Changing a minibinder against a bacterial chagasin-domain protein

The target is a bacterial proteinase inhibitor I42 chagasin domain-containing protein, or possibly one domain of it: MSVGVPGGYSGWSFDLTSEATGVFREALQGVVGVEYEPFAFATQVVEGVNYSFLAKARPVVPDPQLNVAQVHVFAPLPGQGSPKLEGIEVIQP

The starting design is an 85-residue minibinder: REDLLERLRRLFVRELARSEDRPFTRSEIKVAFYAFEIYEALDEGDIERAERLLERLKEETKFVRVDSVFTELVKVVAQIVEELR

Predicted starting complex, target first:
Amino acid sequence: MSVGVPGGYSGWSFDLTSEATGVFREALQGVVGVEYEPFAFATQVVEGVNYSFLAKARPVVPDPQLNVAQVHVFAPLPGQGSPKLEGIEVIQP
Amino acid sequence: REDLLERLRRLFVRELARSEDRPFTRSEIKVAFYAFEIYEALDEGDIERAERLLERLKEETKFVRVDSVFTELVKVVAQIVEELR
Repeated sequence: MSVGVPGGYSGWSFDLTSEATGVFREALQGVVGVEYEPFAFATQVVEGVNYSFLAKARPVVPDPQLNVAQVHVFAPLPGQGSPKLEGIEVIQP
Repeated sequence: REDLLERLRRLFVRELARSEDRPFTRSEIKVAFYAFEIYEALDEGDIERAERLLERLKEETKFVRVDSVFTELVKVVAQIVEELR
């Protein structure tokens, strides 16, 4: 039975939709020390949606070194809760 | 000028049309990051930043496959920067 078995991730989209941007913003509420600006995302359908974002990571310091990060977010089905930050992997350029 | 930026956007979309569930390598992620940064710099008219980023993009491209869409991306980006200089 394939019910509940996650499919593969989509290809990367560099066109940040309002929906994806909202998911990102809500999941990263309260994160401090680094500013993250998403520029790409991919999705995986589960019971909800797993997002994989690529984001610019700018530490909140003078003359910051800009990094790229992969940010994982789970967005529940509508009415089943708020997007949750699952992890951040910083990839130094 | 606007046609060149649209060409760049289409190249990103073509990459997204690939139906493989292979994640990008670290180098491919960096190439995508620098290309997007260059696109934004060019859209803002900041040619000097685009040129600096292009040098970083060219260095990172040495670590991606030669006949990949990422190599084509670098060529397109380099052409756009030269034409807008």

The site combines a largely hydrophobic strand surface, including target Phe39, Leu54, Val68 and Ile91, with a loop running from Tyr9 to Asp15. The binder's second helix lies on the strands and forms salt bridges with target Lys56. Its first helix meets target Phe14, and its connecting loop meets target Trp12. All structures and binding effects here are computed, not measured. Each candidate is built on the running best, initially the starting design, and compared with it.

The first candidate changes phenylalanine 24 to methionine and alanine 32 to leucine, and is predicted to bind worse. Binder Phe24 rests on target Trp12, while Ala32, in the second helix, grazes target Phe14 and Phe39. The candidate cannot be placed reliably, so looser packing at 24 and crowding at 32 are only possibilities.

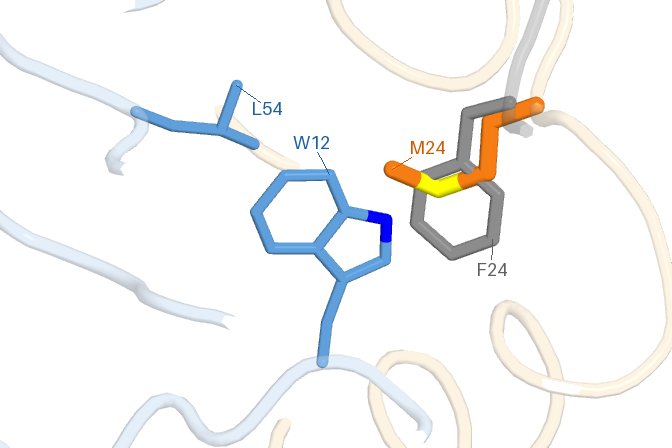
Phenylalanine 24 to methionine, overlaid on the earlier pose near target Trp12 and Leu54, with the old side chain gray, the new orange and target residues blue. Each close-up shows one of several predicted models, with close polar atoms joined by dashes; some don't hold up in repeat predictions, and the text doesn't count them.

Changing lysine 30 to asparagine and glutamate 40 to aspartate decreases predicted affinity. In the second helix, Lys30 lies against target Ile91 and Pro93 and hydrogen-bonds to the Gln92 backbone, while binder Glu40 pairs with target Lys56. The shorter replacements may not reach these partners, though their placement is uncertain.

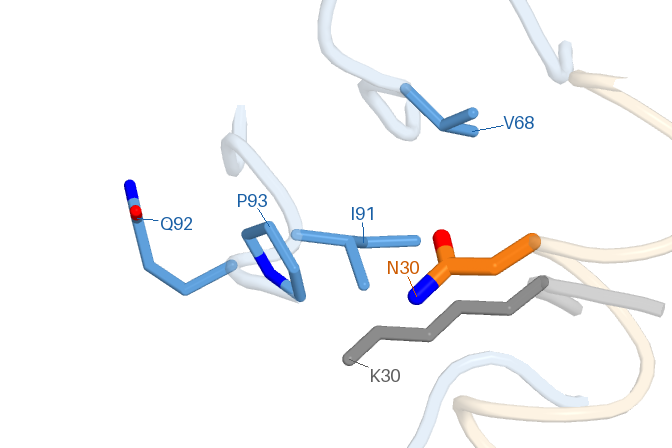
Lysine 30 to asparagine, near target Ile91, Gln92 and Pro93.

With tyrosine 34 to leucine and phenylalanine 36 to leucine, the modelled interaction gets weaker. Binder Tyr34 contacts target Pro93, and binder Phe36 spans target Phe14 and Phe39. No dependable structure emerges, but broad rings may cover these surfaces better than leucine can.

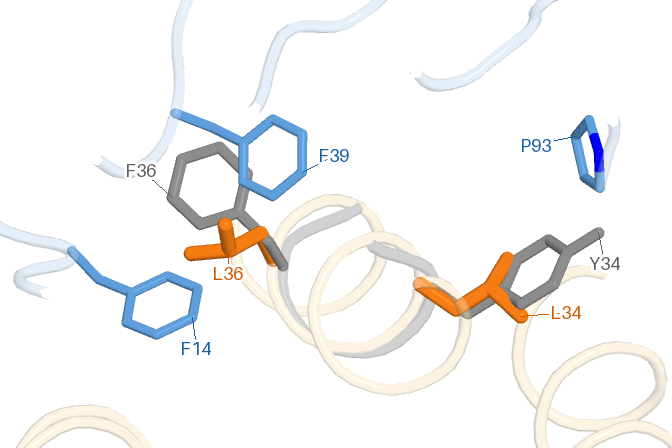
Tyrosine 34 and phenylalanine 36 to leucine, overlaid on the earlier pose near target Phe14, Phe39 and Pro93.

Alanine 32 to valine, alone, is predicted to impair binding. The new contacts are uncertain. Both larger residues tried here appear in weaker predictions, which suggests little spare room beside target Phe14 and Phe39. Valine also suits a helix less well than alanine.

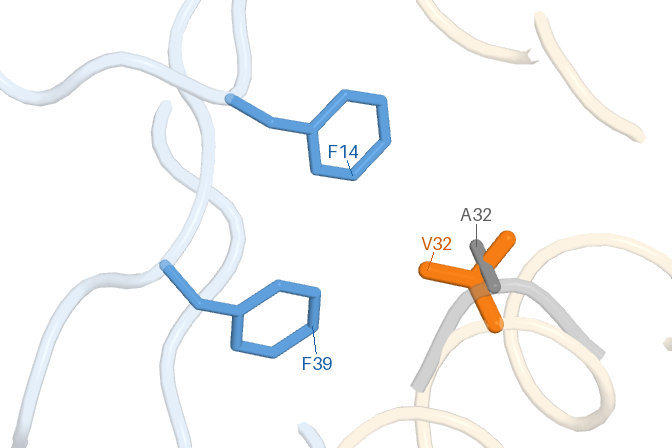
Alanine 32 to valine, beside target Phe14 and Phe39.

For aspartate 21 to alanine with glutamate 40 to arginine, the predicted effect is negative. Binder Asp21 only brushes target Gly8 and Tyr9. Arginine at 40 could relieve repulsion from target Glu37, but would give up the salt bridge to target Lys56. That trade may be unfavorable, although the candidate's placement is unclear and neither change is isolated.

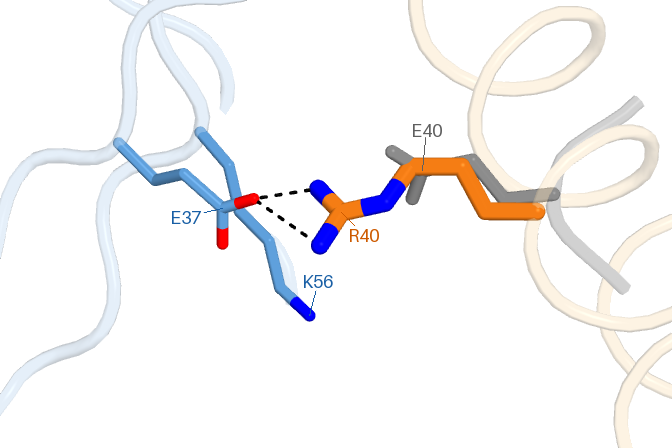
Glutamate 40 to arginine, near target Glu37 and Lys56.

Changing leucine 16 to isoleucine lowers predicted affinity. Leu16, in the first helix, leans on target Phe14. Isoleucine is equally large but branches closer to the backbone, which might disturb the packing or the helix; there is no reliable structure to decide.

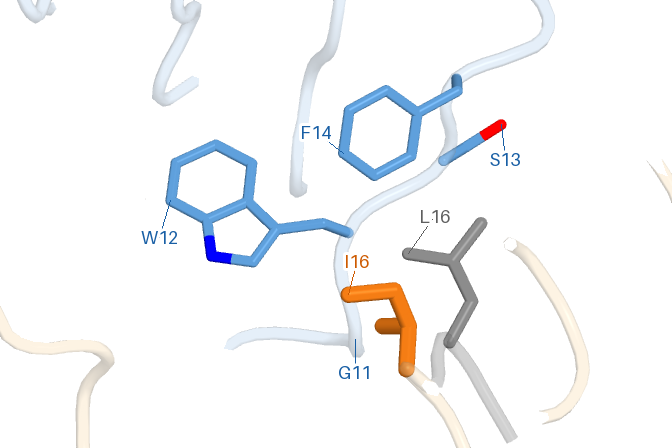
Leucine 16 to isoleucine, overlaid on the earlier pose near target Trp12 and Phe14.

Valine 13 to asparagine with proline 23 to histidine is predicted to improve binding greatly. Neither old residue touches the target consistently. Asn13, in the first helix, now hydrogen-bonds to target Ser13, Asp15 and the Phe14 backbone, and also lies against Phe14. Its amide can donate and accept hydrogen bonds, which suits this polar stretch. In the binder loop, His23 settles against target His72.

Nearby, binder Arg9 gains a salt bridge to target Asp15, and binder Ala17 and Asp21 gain backbone hydrogen bonds with target Trp12, while binder Lys30 loses its bond to target Gln92. Closer engagement of the target loop probably contributes, but the credit cannot be divided between the changes. Both are carried forward in the new running best.

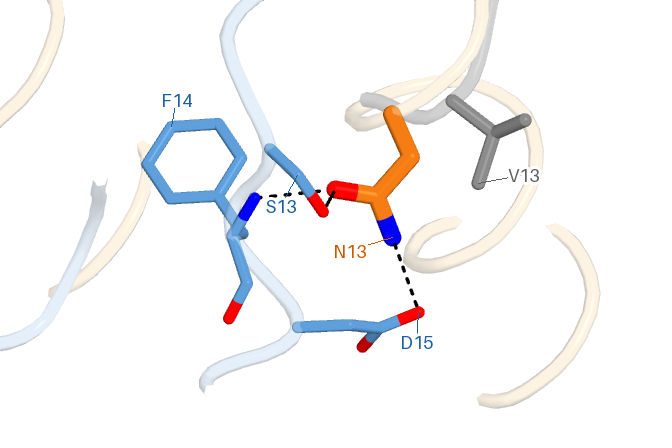
Valine 13 to asparagine, beside target Ser13, Phe14 and Asp15.

With phenylalanine 33 to methionine, predicted affinity decreases sharply. From the second helix, Phe33 fills a hydrophobic patch formed by target Phe39, Leu66, Val68 and Pro93. The new arrangement is unresolved, but a slender, flexible chain plausibly fills that patch less completely.

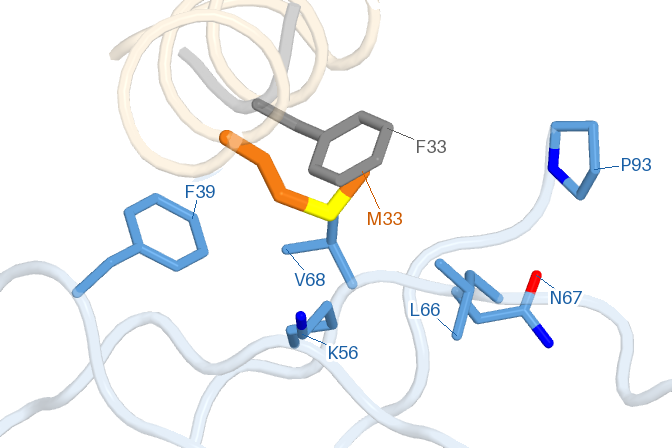
Phenylalanine 33 to methionine, among target Phe39, Leu66, Val68 and Pro93.

The candidate changing arginine 22 to glutamate is predicted to bind much worse. Glutamate keeps this loop position's contact with target Tyr9 and adds hydrogen bonds with target Tyr9 and Gln70. However, binder Leu16 leaves target Phe14, binder His23 leaves target His72, and binder Phe24 loses a backbone hydrogen bond with target Gln70. The local gains seem to cost the surrounding fit.

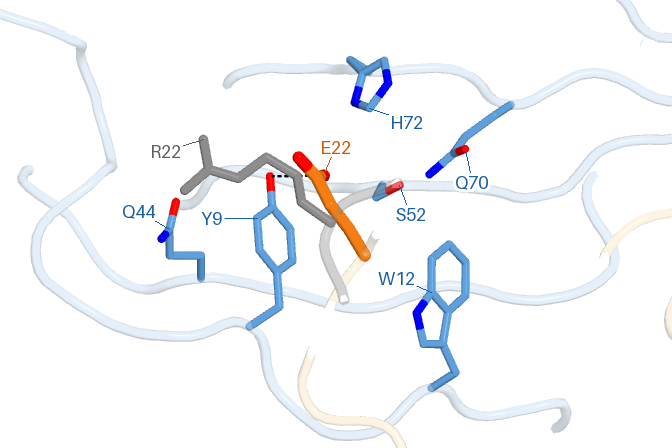
Arginine 22 to glutamate, near target Tyr9, Gln70 and His72.

Serine 19 to threonine with phenylalanine 36 to methionine makes the modelled interaction much weaker. Loop position 19 stays peripheral. Met36 still meets target Phe14 and Phe39, but lacks the ring's contact with Lys56. The binder also loses hydrogen bonds to target Ser13 and Trp12, suggesting that one or both changes shift it along the target loop.

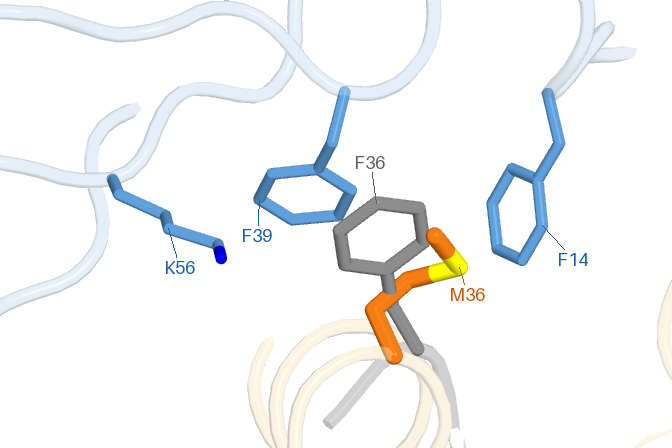
Phenylalanine 36 to methionine, near target Phe14, Phe39 and Lys56.

Tyrosine 34 to tryptophan has a negative predicted effect. Either ring rests on target Pro93, and new contacts link binder Lys30 to target Ile91 and binder Arg56 to the Pro93 backbone. Yet binder Asn13 loses its bonds to target Ser13 and Asp15, as does binder Ala17 with target Trp12. Accommodating the larger ring may loosen the other side of the interface.

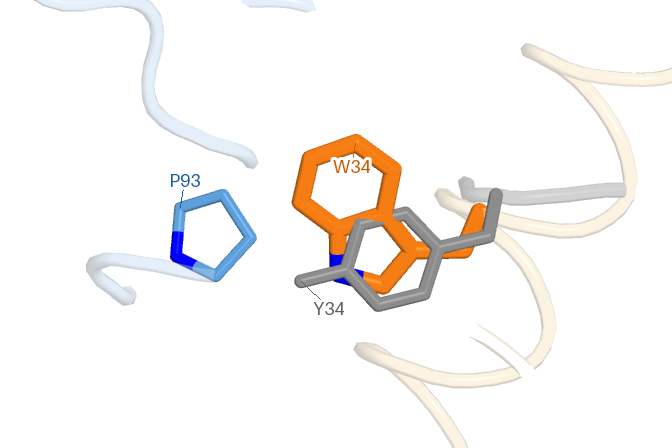
Tyrosine 34 to tryptophan, beside target Pro93.

Changing isoleucine 29 to lysine is predicted to impair binding severely. Ile29, in the second helix, nestles among target Leu54, Val68, Gln70 and Ile91. Burying a charge in this mostly nonpolar spot is probably costly, though lysine's position cannot be established.

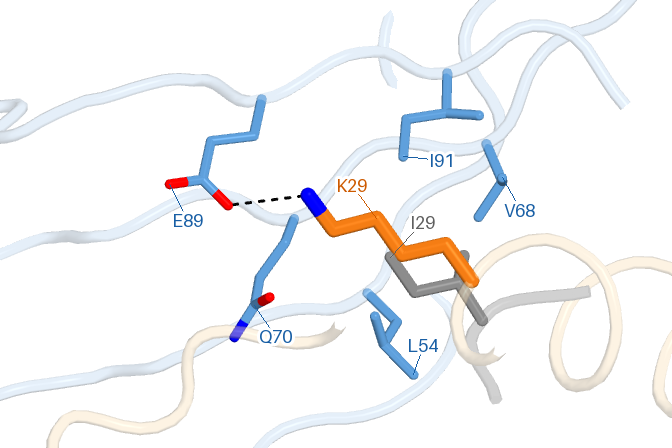
Isoleucine 29 to lysine, among target Leu54, Val68, Gln70 and Ile91.

With glutamate 20 to tryptophan and isoleucine 29 to glutamine, predicted affinity falls steeply. Binder Glu20 merely skims target Tyr9, so a polar amide replacing the well-packed Ile29 is the likelier cause. With paired changes and no trustworthy structure, this remains an inference.

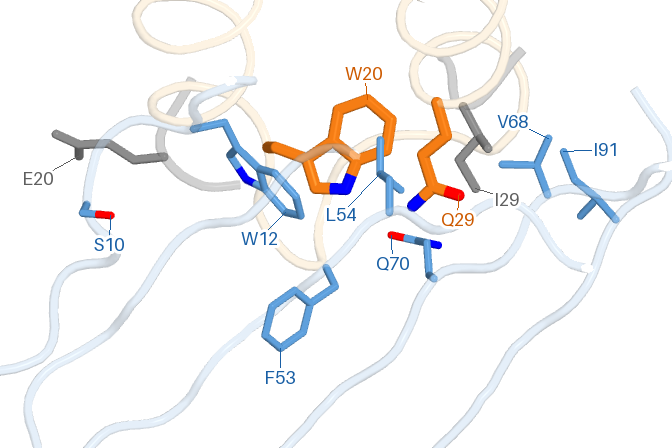
Glutamate 20 to tryptophan and isoleucine 29 to glutamine, overlaid on the earlier pose near target Trp12, Leu54, Val68 and Ile91.

Alanine 17 to proline with glutamate 20 to leucine has a strongly negative predicted effect. Binder Ala17 shares a backbone hydrogen bond with target Trp12, whereas Pro17 hardly reaches it, and Leu20 only grazes target Gly8. Binder Asp21 and Phe24 also lose their backbone bonds to the target. Proline, rigid and lacking an amide hydrogen, may distort the end of the first helix.

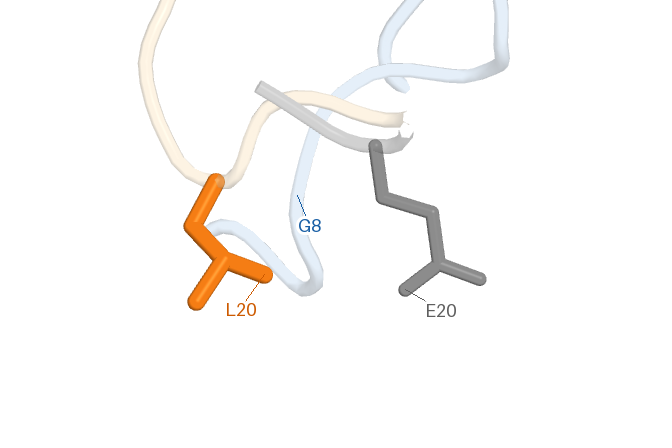
Glutamate 20 to leucine near target Gly8, with the old binder overlaid on the new pose.

Changing histidine 23 to asparagine and phenylalanine 24 to alanine weakens the modelled interaction. Asn23 loses the contact with target His72. Phe24 covers target Trp12 and Leu54 and makes a backbone bond with Gln70, while Ala24 makes only glancing contact. Hydrogen bonds to target Trp12 and Asp15 also disappear, so the smaller pair probably anchors the binder loop less well.

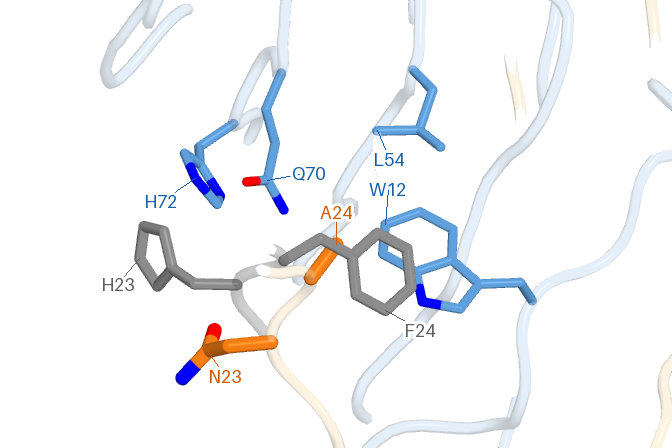
Histidine 23 to asparagine and phenylalanine 24 to alanine, near target Trp12, Leu54, Gln70 and His72.

The candidate changing phenylalanine 24 to tyrosine is predicted to bind far worse. Tyr24 keeps the contact with target Trp12 but loses those with Leu54 and Gln70, and binder Asn13 loses its hydrogen bonds to the target loop. The added hydroxyl may be too bulky or too polar here, displacing the binder.

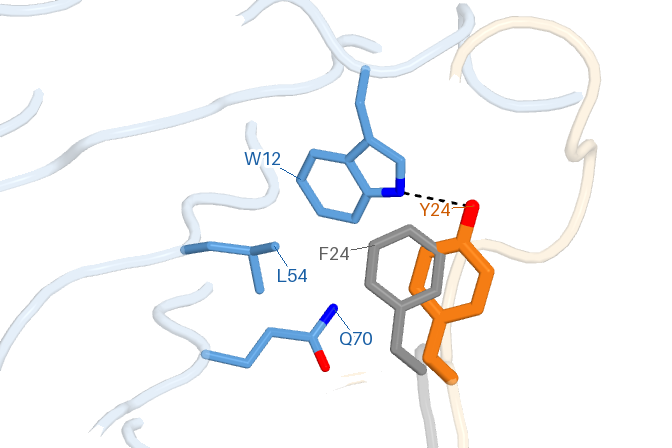
Phenylalanine 24 to tyrosine, near target Trp12, Leu54 and Gln70.

Combining phenylalanine 33 to methionine with phenylalanine 36 to leucine greatly decreases predicted affinity. Both original rings touch target Phe39, and without them the binder has no well-defined placement. Met33 alone already gives a large predicted loss, so the share due to Leu36 is unknown.

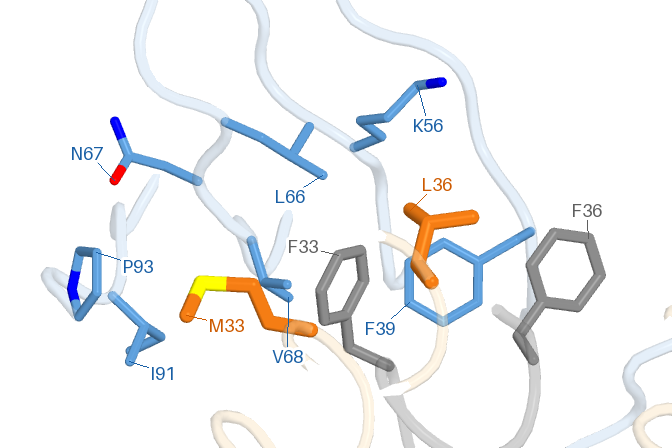
Phenylalanine 33 to methionine and phenylalanine 36 to leucine, near target Phe39, Lys56, Val68 and Pro93.

With isoleucine 29 to histidine, the modelled interaction gets much weaker. The new contacts are uncertain, but histidine, like lysine and glutamine, brings polar atoms to a position facing target Leu54, Val68 and Ile91. Together these candidates suggest a preference for an aliphatic side chain.

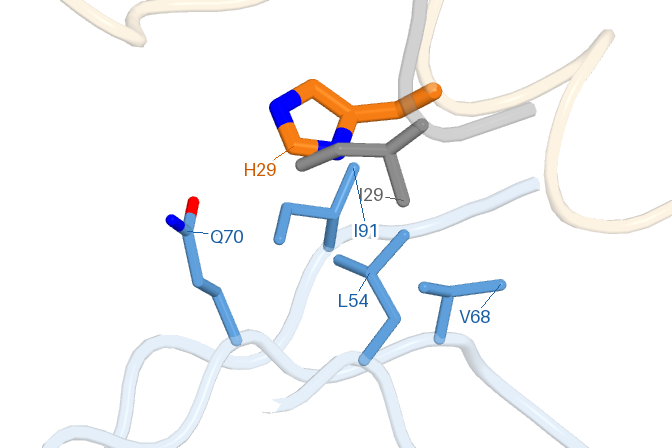
Isoleucine 29 to histidine, among target Leu54, Val68, Gln70 and Ile91.

Changing phenylalanine 24 to leucine greatly increases predicted affinity. Leu24 keeps the packing against target Trp12 and Leu54 and the backbone bond with Gln70, so its own contacts do not explain the gain. Elsewhere, binder Ser19 gains hydrogen bonds to target Tyr9 and the Trp12 backbone, binder Asp21 gains a backbone bond with target Tyr9, and binder Glu40 no longer sits close to target Glu37. Leucine may be large enough to anchor the binder loop yet compact enough to let it settle. This candidate becomes the running best.

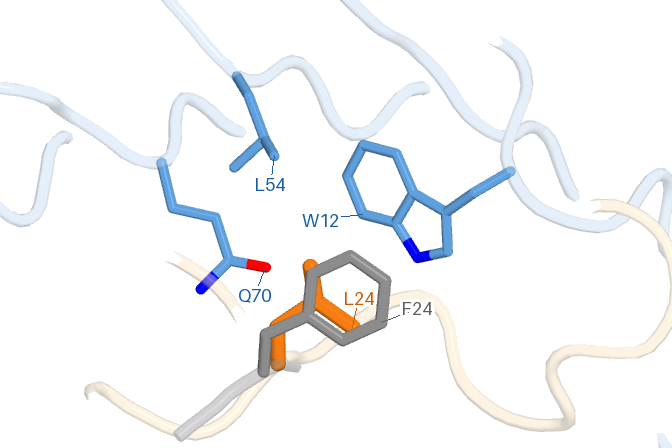
Phenylalanine 24 to leucine, near target Trp12, Leu54 and Gln70.

The best design overall carries Asn13, His23 and Leu24, and is predicted to bind far better than the start, with a confidently modelled interface: REDLLERLRRLFNRELARSEDRHLTRSEIKVAFYAFEIYEALDEGDIERAERLLERLKEETKFVRVDSVFTELVKVVAQIVEELR

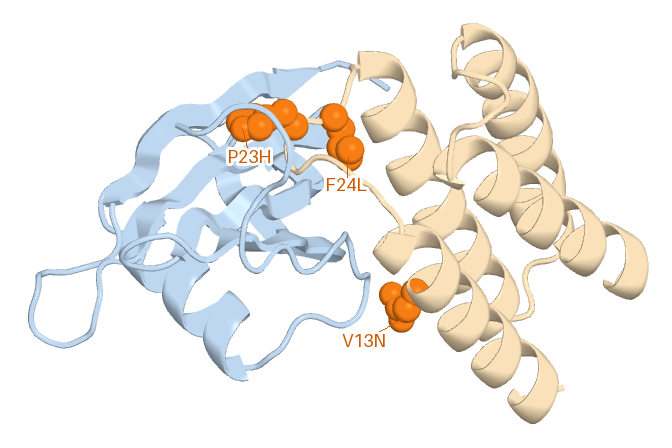
The final complex, with the target pale blue, the binder pale orange and the side chains that differ from the start as orange spheres.

For this target, the predictions favor a hydrophobic second helix: aliphatic Ile29 against target Leu54, Val68 and Ile91, aromatic Phe33 and Phe36 around target Phe39, and a small Ala32. At the margins, binder Tyr34 covers target Pro93, and acidic binder residues 37 and 40 pair with target Lys56.

They also favor hydrogen bonding along the target loop from Tyr9 to Asp15. On the binder, this goes with Asn13 and His23, introduced as a pair, leucines at 16 and 24 against target Trp12, and Arg22, which in the final design lies on target Tyr9 and hydrogen-bonds to target Gln44 and Ser52.

The predictions argue against polar residues at binder position 29, methionine at 33, extra bulk at 32 or 34, isoleucine at 16, glutamate at 22 and tyrosine at 24. Paired changes also cast doubt on proline at 17 and on removing the ring at 36. A new local contact is not expected to help if it costs the binder its hold on the target loop.